# Mutating a nanobody against a PaaI family thioesterase

The target was a PaaI family thioesterase from Bacillota.

Target sequence: MPNIEKLKQFFAKDLFALSLGIEIVDIKEHQATCELILKETHYNAGGSVQGGVLFTLGDFAFAVASNSAGFLTVSLNNTISYFSPPKGNKLTATATRLNSTKRTCIYEVSLLDTYDTLVAKMTVTGYIKDIPLDVV

Starting nanobody, numbered sequentially along the chain: QVKLEESGGGLVQAGGSLRLSCAASGSISSIDNMGWFRQAPGKEREFVADIDWKSGRTYYADSVKGRFTIYRDNYKNTVYLQMNSLKPEDTAVYYCNAFAGRGGKSYWGQGTQVTVSS

Structure prediction before any mutation:
């Protein structure tokens, strides 16, 4: 079973995600929910949410969910589709495992705005390294 | 710029009710949504409720669903939070938030204390 405090301690070293304000909200076996409160630094020159912010939030949720199994797991491929501009100032990403082999995993990440509108979706293929993590 | 003036906090017994108000003034035409966050001692600021200014669509944290109601008065540019069935766990400083979705600008009130005694 994943240890949420050990996972939070491990991911506290991700200074890039912290600089964006990404927070872990919930961790379950092979599932994680992360959120982000939008601020000016998350917007592009045109006044819209930077697509990279959505990508990073979703990728971080994948990382939390996949590494919760106790082995270092990295992204091999990320595909994101952007459906609509987010409304409100909160973004929520939930990563859920679709399938796994000994060395690979496939996750789906749903990105919701404040009003639970699906604003983006990711599919992530991960590689499971034979490197144990002290997170269980 | 946008200024937010909060009122309505106070001390109340468990099971009681309070209504918070937040009046917006200034460059308010840019505001997409308004809402409430709260921060209890030793805890992080957490989302409570939000209302989309144009559509009136609302969203609530799970911990307050069914007990709190957010609503607006467009003529007064004011948002209200009706808090019913208050619990000691609701004790916090409540902050009004207004958000300009274009450009991502947030405006915050000074906060109003809500204390729920058992």
């Amino acid at each position: 079973m994943p240890n949420i405090e050990k996972l939070k301690q491990f991911f506290a070293k991700d200074l890039f995600a912290l600089s964006l304000g990404i927070e872990i909200v919930d961790i379950k076996e092979h599932q994680a929910t992360c959120e982000l409160i939008l601020k000016e630094t998350h917007y592009n020159a045109g006044g819209s949410v930077q697509g990279g912010v959505l990508f990073t939030l979703g990728d971080f949720a994948f990382a939390v969910a996949s590494n919760s199994a106790g082995f270092l797991t990295v992204s091999l491929n990320n595909t994101i589709s952007y459906f609509s501009p987010p409304k409100g100032n909160k973004l929520t990403a939930t990563a859920t495992r679709l399938n796994s082999t000994k060395r690979t995993c496939i996750y789906e990440v749903s990105l919701l705005d404040t009003y639970d509108t699906l604003v983006a979706k990711m599919t992530v293929t991960g590689y499971i390294k034979d490197i144990p993590l002290d997170v269980v | 710029q946008v200024k937010l003036e909060e009122s309505g906090g106070g001390l109340v017994q468990a099971g009681g009710s309070l209504r918070l108000s937040c009046a917006a003034s200034g460059s308010i035409s840019s505001i997409d949504n308004m809402g409430w966050f709260r921060q209890a001692p030793g805890k992080e600021r957490e989302f409570v409720a939000d209302i989309d200014w144009k559509s009136g669509r609302t969203y609530y944290a799970d911990s307050v669903k069914g007990r709190f109601t957010i609503y607006r008065d467009n003529y007064k540019n004011t948002v209200y939070l009706q808090m019913n069935s208050l619990k000691p766990e609701d004790t916090a400083v409540y902050y009004c938030n207004a958000f300009a979705g274009r450009g991502g600008k947030s405006y915050w009130g000074q906060g109003t204390q809500v204390t729920v005694s058992s």

All structures and outcomes here came from computer modelling, and none were tested in the lab.

## 1. Gly101→Met/Lys105→His

Gly101→Met/Lys105→His was predicted to impair binding relative to the starting nanobody. In CDR3, Gly101 had only grazed the target's Tyr43 and Gly47, while Lys105 formed a salt bridge with the target's Glu40. Histidine is shorter and mostly uncharged, so it may have given up that pairing, but the variant had no reliable pose to check.

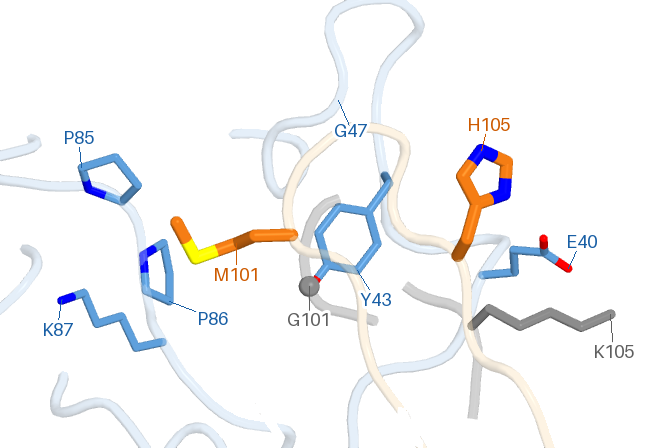
Gly101→Met/Lys105→His near the target's Glu40, Tyr43 and Gly47, with old side chains in gray, new ones in orange and target residues in blue. Here and below, any dashes link polar atoms that lie close in one sampled model; the text counts only contacts that most of the models share.

## 2. Phe99→Trp/Lys105→Glu

Phe99→Trp/Lys105→Glu also came out behind the starting design in the prediction. CDR3's Phe99 had rested against the target's Leu38, Tyr43, Gly88 and Asn89. The variant could not be placed with confidence. Tryptophan may have fitted that site poorly, or Glu105 may have repelled the target's Glu40.

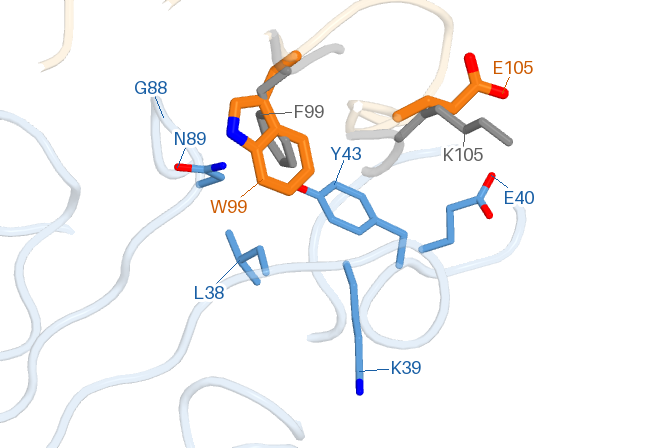
Phe99→Trp/Lys105→Glu overlaid on the earlier pose, by the target's Leu38, Glu40, Tyr43 and Asn89.

## 3. Arg57→Phe/Tyr59→Phe

Arg57→Phe/Tyr59→Phe was expected to hurt. Both CDR2 residues had leaned on the target's Tyr115, with Tyr59 also reaching its Thr114 and Asp116. Phenylalanines offer packing surface but no hydrogen-bonding groups, possibly a poor trade beside this polar loop. No dependable complex emerged.

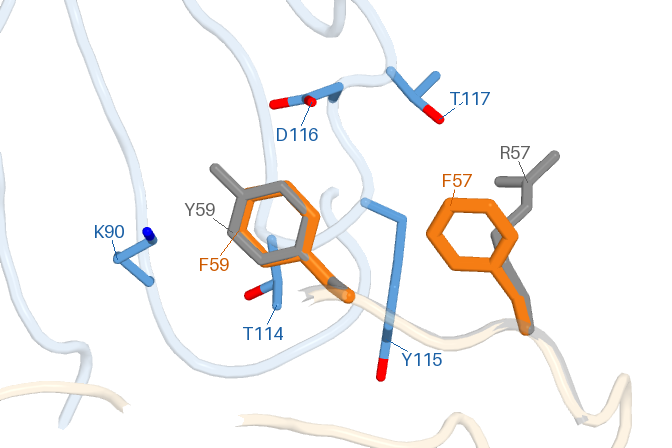
Arg57→Phe/Tyr59→Phe superimposed on the earlier pose, beside the target's Thr114, Tyr115 and Asp116.

## 4. Asn33→Ser/Gly101→Ser

Asn33→Ser/Gly101→Ser underperformed in silico, and its binding mode was uncertain. CDR1's Asn33 had just brushed the target's Gly88, Asn89 and Tyr115, and Gly101 was similarly peripheral. Such faint contacts did not explain the setback.

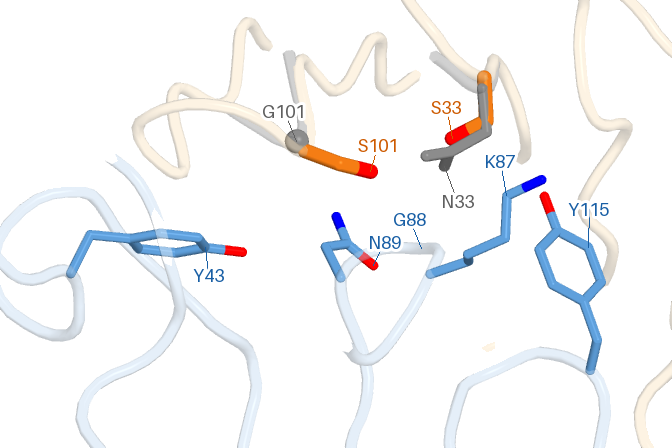
Asn33→Ser/Gly101→Ser with the target's Tyr43, Gly88, Asn89 and Tyr115.

## 5. Gly101→Asn/Arg102→Trp

Gly101→Asn/Arg102→Trp was predicted to improve binding, and this variant replaced the starting design as the current lead. Where glycine had made little contact, Asn101 lay against the target's Lys87 and hydrogen-bonded to the backbone of its Gly88. An amide suits an exposed loop backbone because it can both donate and accept hydrogen bonds. Trp102 did what arginine had done, bonding to the target's Gly46 backbone and covering its Gly47.

Elsewhere, framework Phe37 gained contact with the target's Asn89, and framework Phe47 with its Lys90 and Thr114. The binder's Asp52 lost a backbone hydrogen bond to the target's Tyr115. The new contacts of Asn101 were a plausible source of the gain, although neither mutation was tested alone.

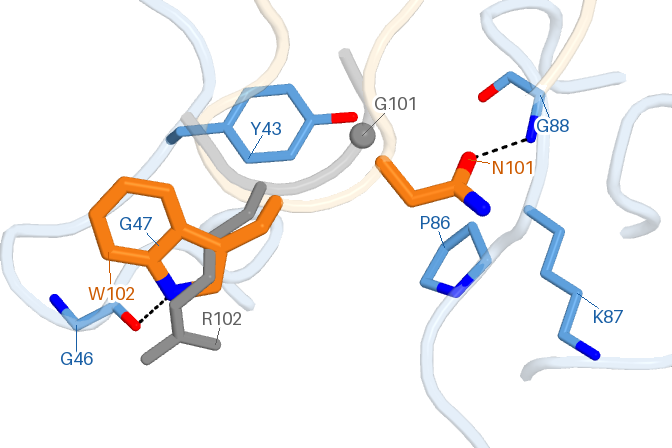
Gly101→Asn/Arg102→Trp beside the target's Gly46, Gly47, Lys87 and Gly88.

## 6. Asp52→Trp/Gly104→Trp

Asp52→Trp/Gly104→Trp came out far behind the current lead in the prediction, with no trustworthy pose. CDR2's Asp52 had sat against the target's Tyr115, while CDR3's Gly104 skimmed its Lys39, Glu40 and Tyr43. Either bulky indole could have crowded the interface, and replacing glycine may also have distorted CDR3.

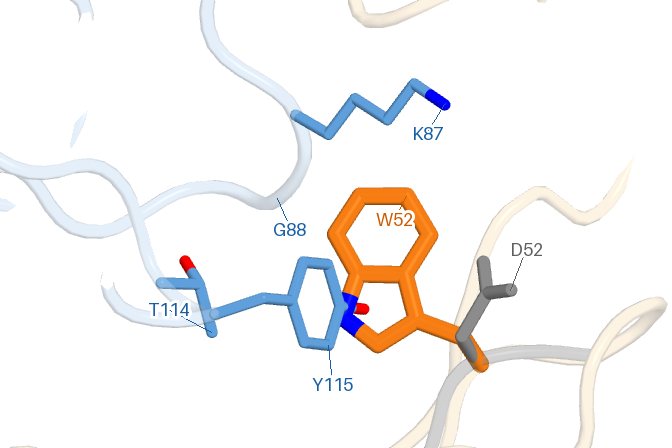
Asp52→Trp laid onto the earlier pose, near the target's Thr114 and Tyr115.

## 7. Asn101→Ala/Trp102→Arg

Asn101→Ala/Trp102→Arg was predicted to be strongly deleterious. Position 102 regained its original arginine, which had made the same contacts as tryptophan. Alanine, however, had no side-chain group to replace the bond from Asn101 to the target's Gly88. That made position 101 the likelier cause, though the unresolved pose left the question open.

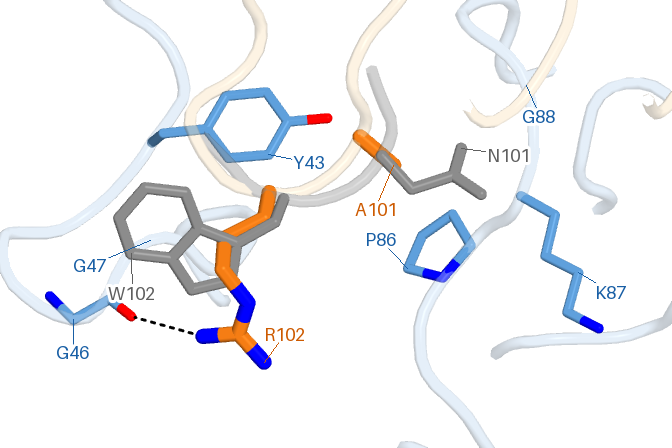
Asn101→Ala/Trp102→Arg with the target's Gly46, Gly47, Lys87 and Gly88.

## 8. Asp50→Tyr/Gly104→Tyr

Asp50→Tyr/Gly104→Tyr was expected to hurt badly. Asp50 in CDR2 had nestled against the target's Thr114 and Tyr115 and hydrogen-bonded to the latter. A large ring could hardly copy the geometry of that short carboxylate, and position 104 again received an aromatic residue. The model found no convincing arrangement.

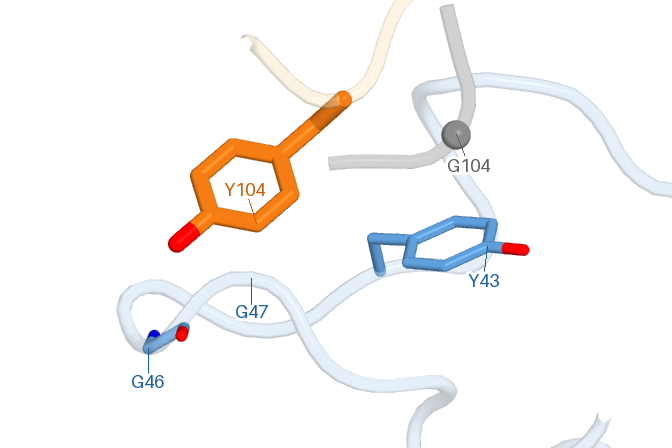
Gly104→Tyr overlaid on the earlier pose, next to the target's Tyr43, Gly46 and Gly47.

## 9. Tyr59→Phe/Gly104→Glu

With Tyr59→Phe/Gly104→Glu, the nanobody underperformed by a wide margin in silico. In the current lead, Tyr59 hydrogen-bonded to the target's Asp116, and phenylalanine lacked the hydroxyl for this. Glu104 meanwhile added negative charge near the target's Glu40. Either could have mattered, but the docking was too uncertain to tell.

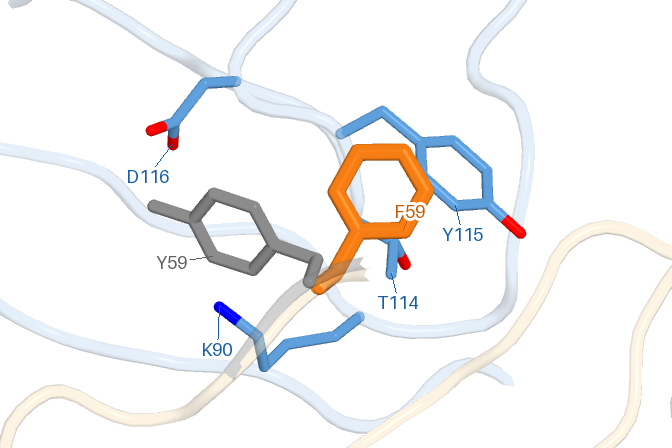
Tyr59→Phe superimposed on the earlier pose, by the target's Thr114, Tyr115 and Asp116.

## 10. Phe99→Tyr/Gly104→Phe

Phe99→Tyr/Gly104→Phe was predicted to impair binding severely and gave no credible complex. Phe99 had been seated against the target's Tyr43, Gly88 and Asn89, where an added hydroxyl might have lacked room or a partner. Losing Gly104, a feature of other poor variants, was an equally reasonable explanation.

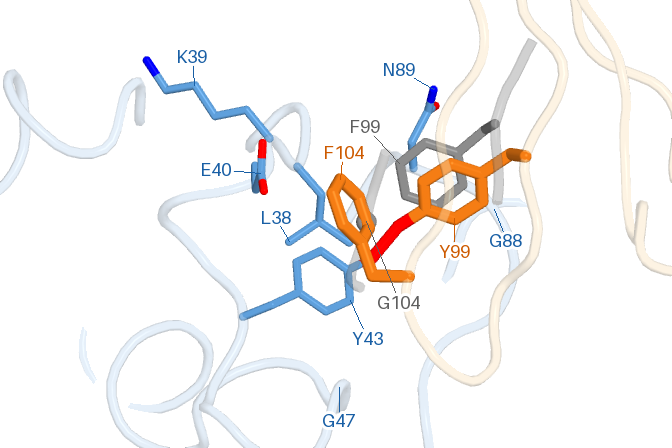
Phe99→Tyr/Gly104→Phe among the target's Glu40, Tyr43, Gly88 and Asn89.

## 11. Ile51→Val/Tyr59→Ser

Ile51→Val/Tyr59→Ser came out far ahead in the prediction and became the current lead, retaining Asn101 and Trp102. CDR2 position 51 only grazed the target's Tyr115, before and after. Ser59 gave up tyrosine's contact with the target's Asp116, but stayed against its Thr114 and Tyr115 and formed a hydrogen bond to the Thr114 backbone.

A short hydroxyl side chain may have let CDR2 settle more snugly on this loop, although a contribution from Val51 could not be excluded. Framework Glu44 also no longer sat near the target's like-charged Glu23, while framework Phe47 lost contact with the target's Thr114.

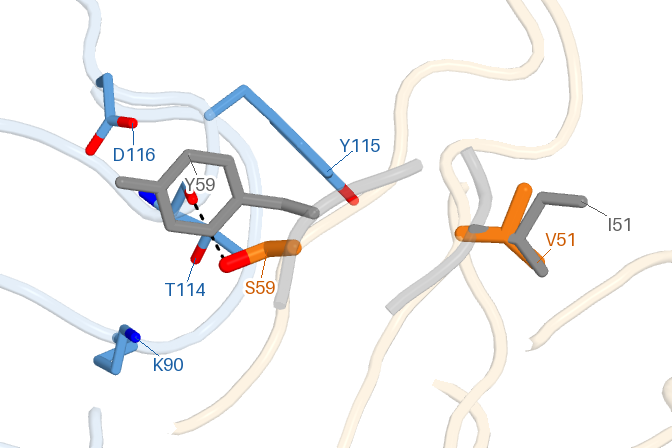
Ile51→Val/Tyr59→Ser beside the target's Thr114, Tyr115 and Asp116.

## 12. Asn33→Tyr/Asn101→Tyr

Asn33→Tyr/Asn101→Tyr was predicted to be highly deleterious relative to the new lead, and its placement was unreliable. Asn33 had lightly touched the target's Gly88 and Tyr115, and Asn101 had bonded to that same glycine. The rings may have crowded this spot, with Tyr101 probably too long to reproduce the bond.

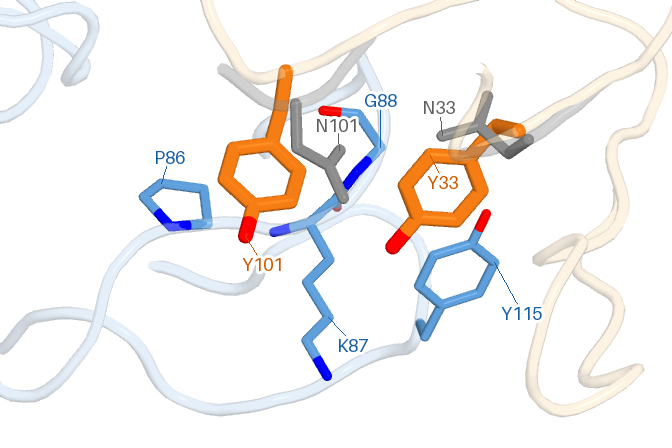
Asn33→Tyr/Asn101→Tyr laid onto the earlier pose, near the target's Lys87, Gly88 and Tyr115.

## 13. Phe99→Asn/Gly104→Ser

Phe99→Asn/Gly104→Ser fell far behind in the prediction, without a well-defined pose. Asparagine offered much less surface than Phe99 to the target's Tyr43, Gly88 and Asn89. In the current lead, Gly104 made a main-chain hydrogen bond with the target's Glu40. Glycine can adopt backbone angles that strain other residues, so even serine might have disturbed it.

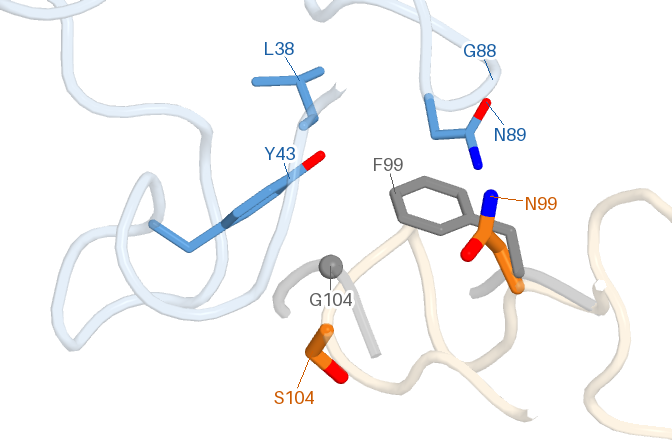
Phe99→Asn/Gly104→Ser overlaid on the earlier pose, with the target's Tyr43, Gly88 and Asn89.

## 14. Gly103→Lys/Gly104→Glu

Gly103→Lys/Gly104→Glu was expected to hurt considerably. These CDR3 glycines had paired backbone to backbone with the target, Gly103 with its Gly47 and Gly104 with its Glu40. Long, charged side chains may have prevented that close approach or reshaped the loop. No pose was secure enough to show which.

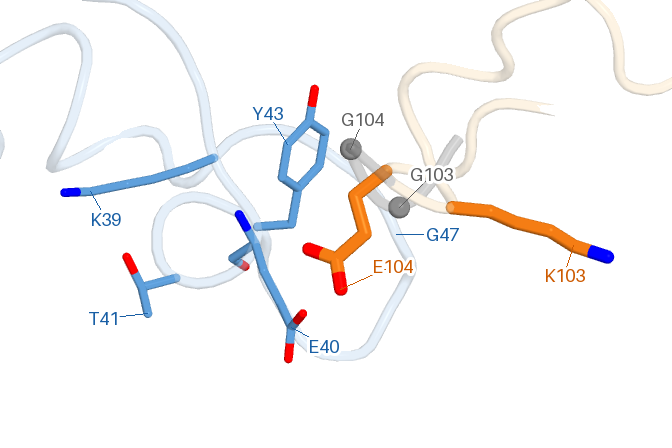
Gly103→Lys/Gly104→Glu by the target's Glu40, Tyr43 and Gly47.

## 15. Arg57→Asp/Phe99→Ile

Arg57→Asp/Phe99→Ile heavily underperformed in silico and left the binding mode unsettled. In the current lead, Arg57 lay along the target's Tyr115 and hydrogen-bonded to its backbone, a role ill suited to a short acid. Isoleucine kept position 99 hydrophobic, but its branched shape may have been a poor substitute for the flat ring by the target's Tyr43.

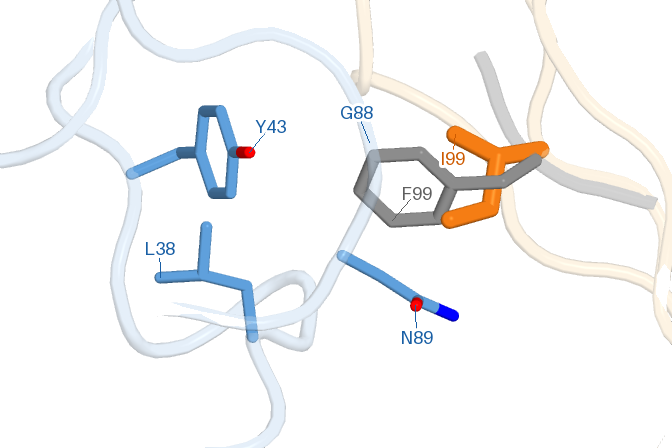
Phe99→Ile superimposed on the earlier pose, near the target's Tyr43, Gly88 and Asn89.

## 16. Asp50→Gln/Gly104→Val

For Asp50→Gln/Gly104→Val, the prediction was sharply impaired binding, with no reliable complex. Glutamine is longer than aspartate and neutral, so it may have missed the hydrogen bond to the target's Tyr115. Valine restricts the backbone, which could have disrupted the pairing of position 104 with the target's Glu40.

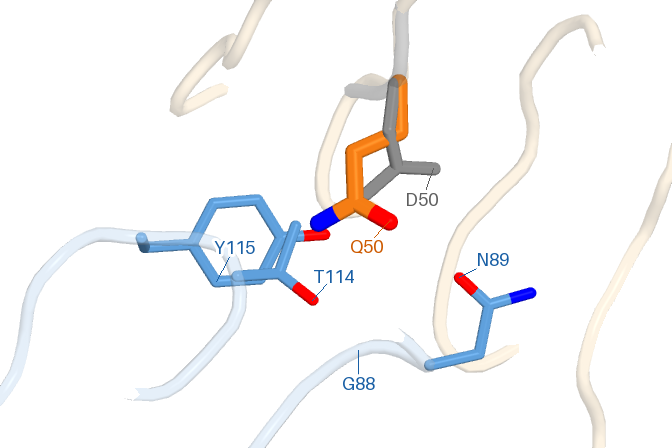
Asp50→Gln laid onto the earlier pose, beside the target's Thr114 and Tyr115.

## 17. Arg57→Ser/Asn101→Met

Arg57→Ser/Asn101→Met came out far behind in the prediction. This variant did yield an interpretable pose: Ser57 still touched the target's Tyr115, and Met101 still lay against its Lys87. The hydrogen bonds to the target's backbone at Tyr115 and Gly88 were both gone, however. This suggested that packing alone was not enough, though the cost could not be divided between the mutations.

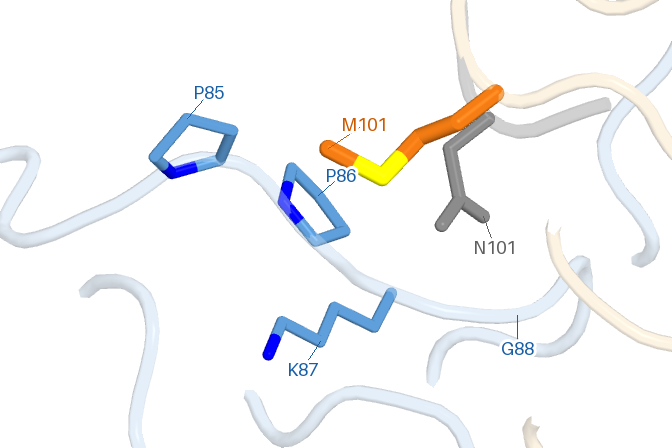
Asn101→Met next to the target's Pro86, Lys87 and Gly88.

## 18. Ser59→Tyr/Asn101→Ala

Ser59→Tyr/Asn101→Ala was predicted to be strongly deleterious, and the variant could not be docked convincingly. It removed the side chains that had bonded to the target's backbone at Thr114 and Gly88. Val51 and Trp102 remained, so those two mutations were not enough to sustain the predicted advantage in this variant.

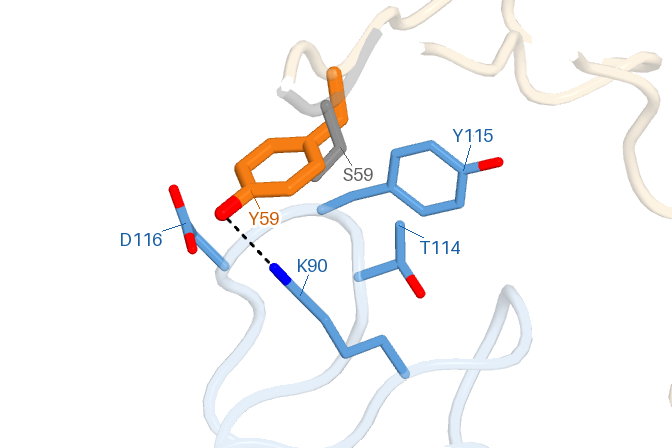
Ser59→Tyr with the target's Thr114, Tyr115 and Asp116.

## The best design and what the predictions favored

The best design came from step 11 and carried Ile51→Val/Tyr59→Ser/Gly101→Asn/Arg102→Trp. It far outperformed the starting nanobody in silico, and its interface was modelled with confidence.

Final sequence: QVKLEESGGGLVQAGGSLRLSCAASGSISSIDNMGWFRQAPGKEREFVADVDWKSGRTSYADSVKGRFTIYRDNYKNTVYLQMNSLKPEDTAVYYCNAFANWGGKSYWGQGTQVTVSS

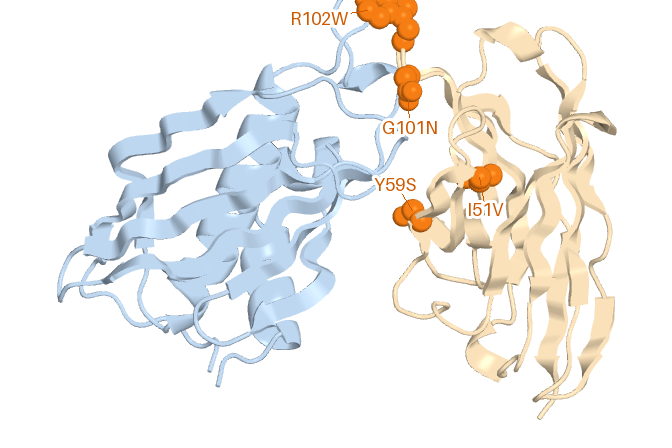
The whole final complex, with the target in pale blue, the binder in pale orange and side chains that differ from the start as orange spheres.

Overall, the predictions favored polar side chains of the right length to reach the backbone of the target's loops. In CDR2, that meant small Ser59 at the target's Thr114 and long Arg57 at its Tyr115, with Asp50 and the Asp52 backbone also bonding to that tyrosine.

In CDR3, they favored the Asn101 amide at the target's Gly88 and the plain Phe99 ring against its Tyr43, Gly88 and Asn89. Gly103 and Gly104 supplied main-chain bonds to the target's Gly47 and Glu40, and Trp102 covered its Gly46 and Gly47. The binder's Asn97 bonded to the target's Asn89, while framework Phe37 and Phe47 added packing on the target's Ile37, Asn89 and Lys90.

The predictions argued against adding a side chain at binder position 104, replacing Phe99, putting bulky rings at 50 or 52, placing acids near the target's Glu40, or giving up backbone hydrogen bonds for packing alone. Because mutations always came in pairs, these preferences were inferred from recurring patterns and remained uncertain for any single residue.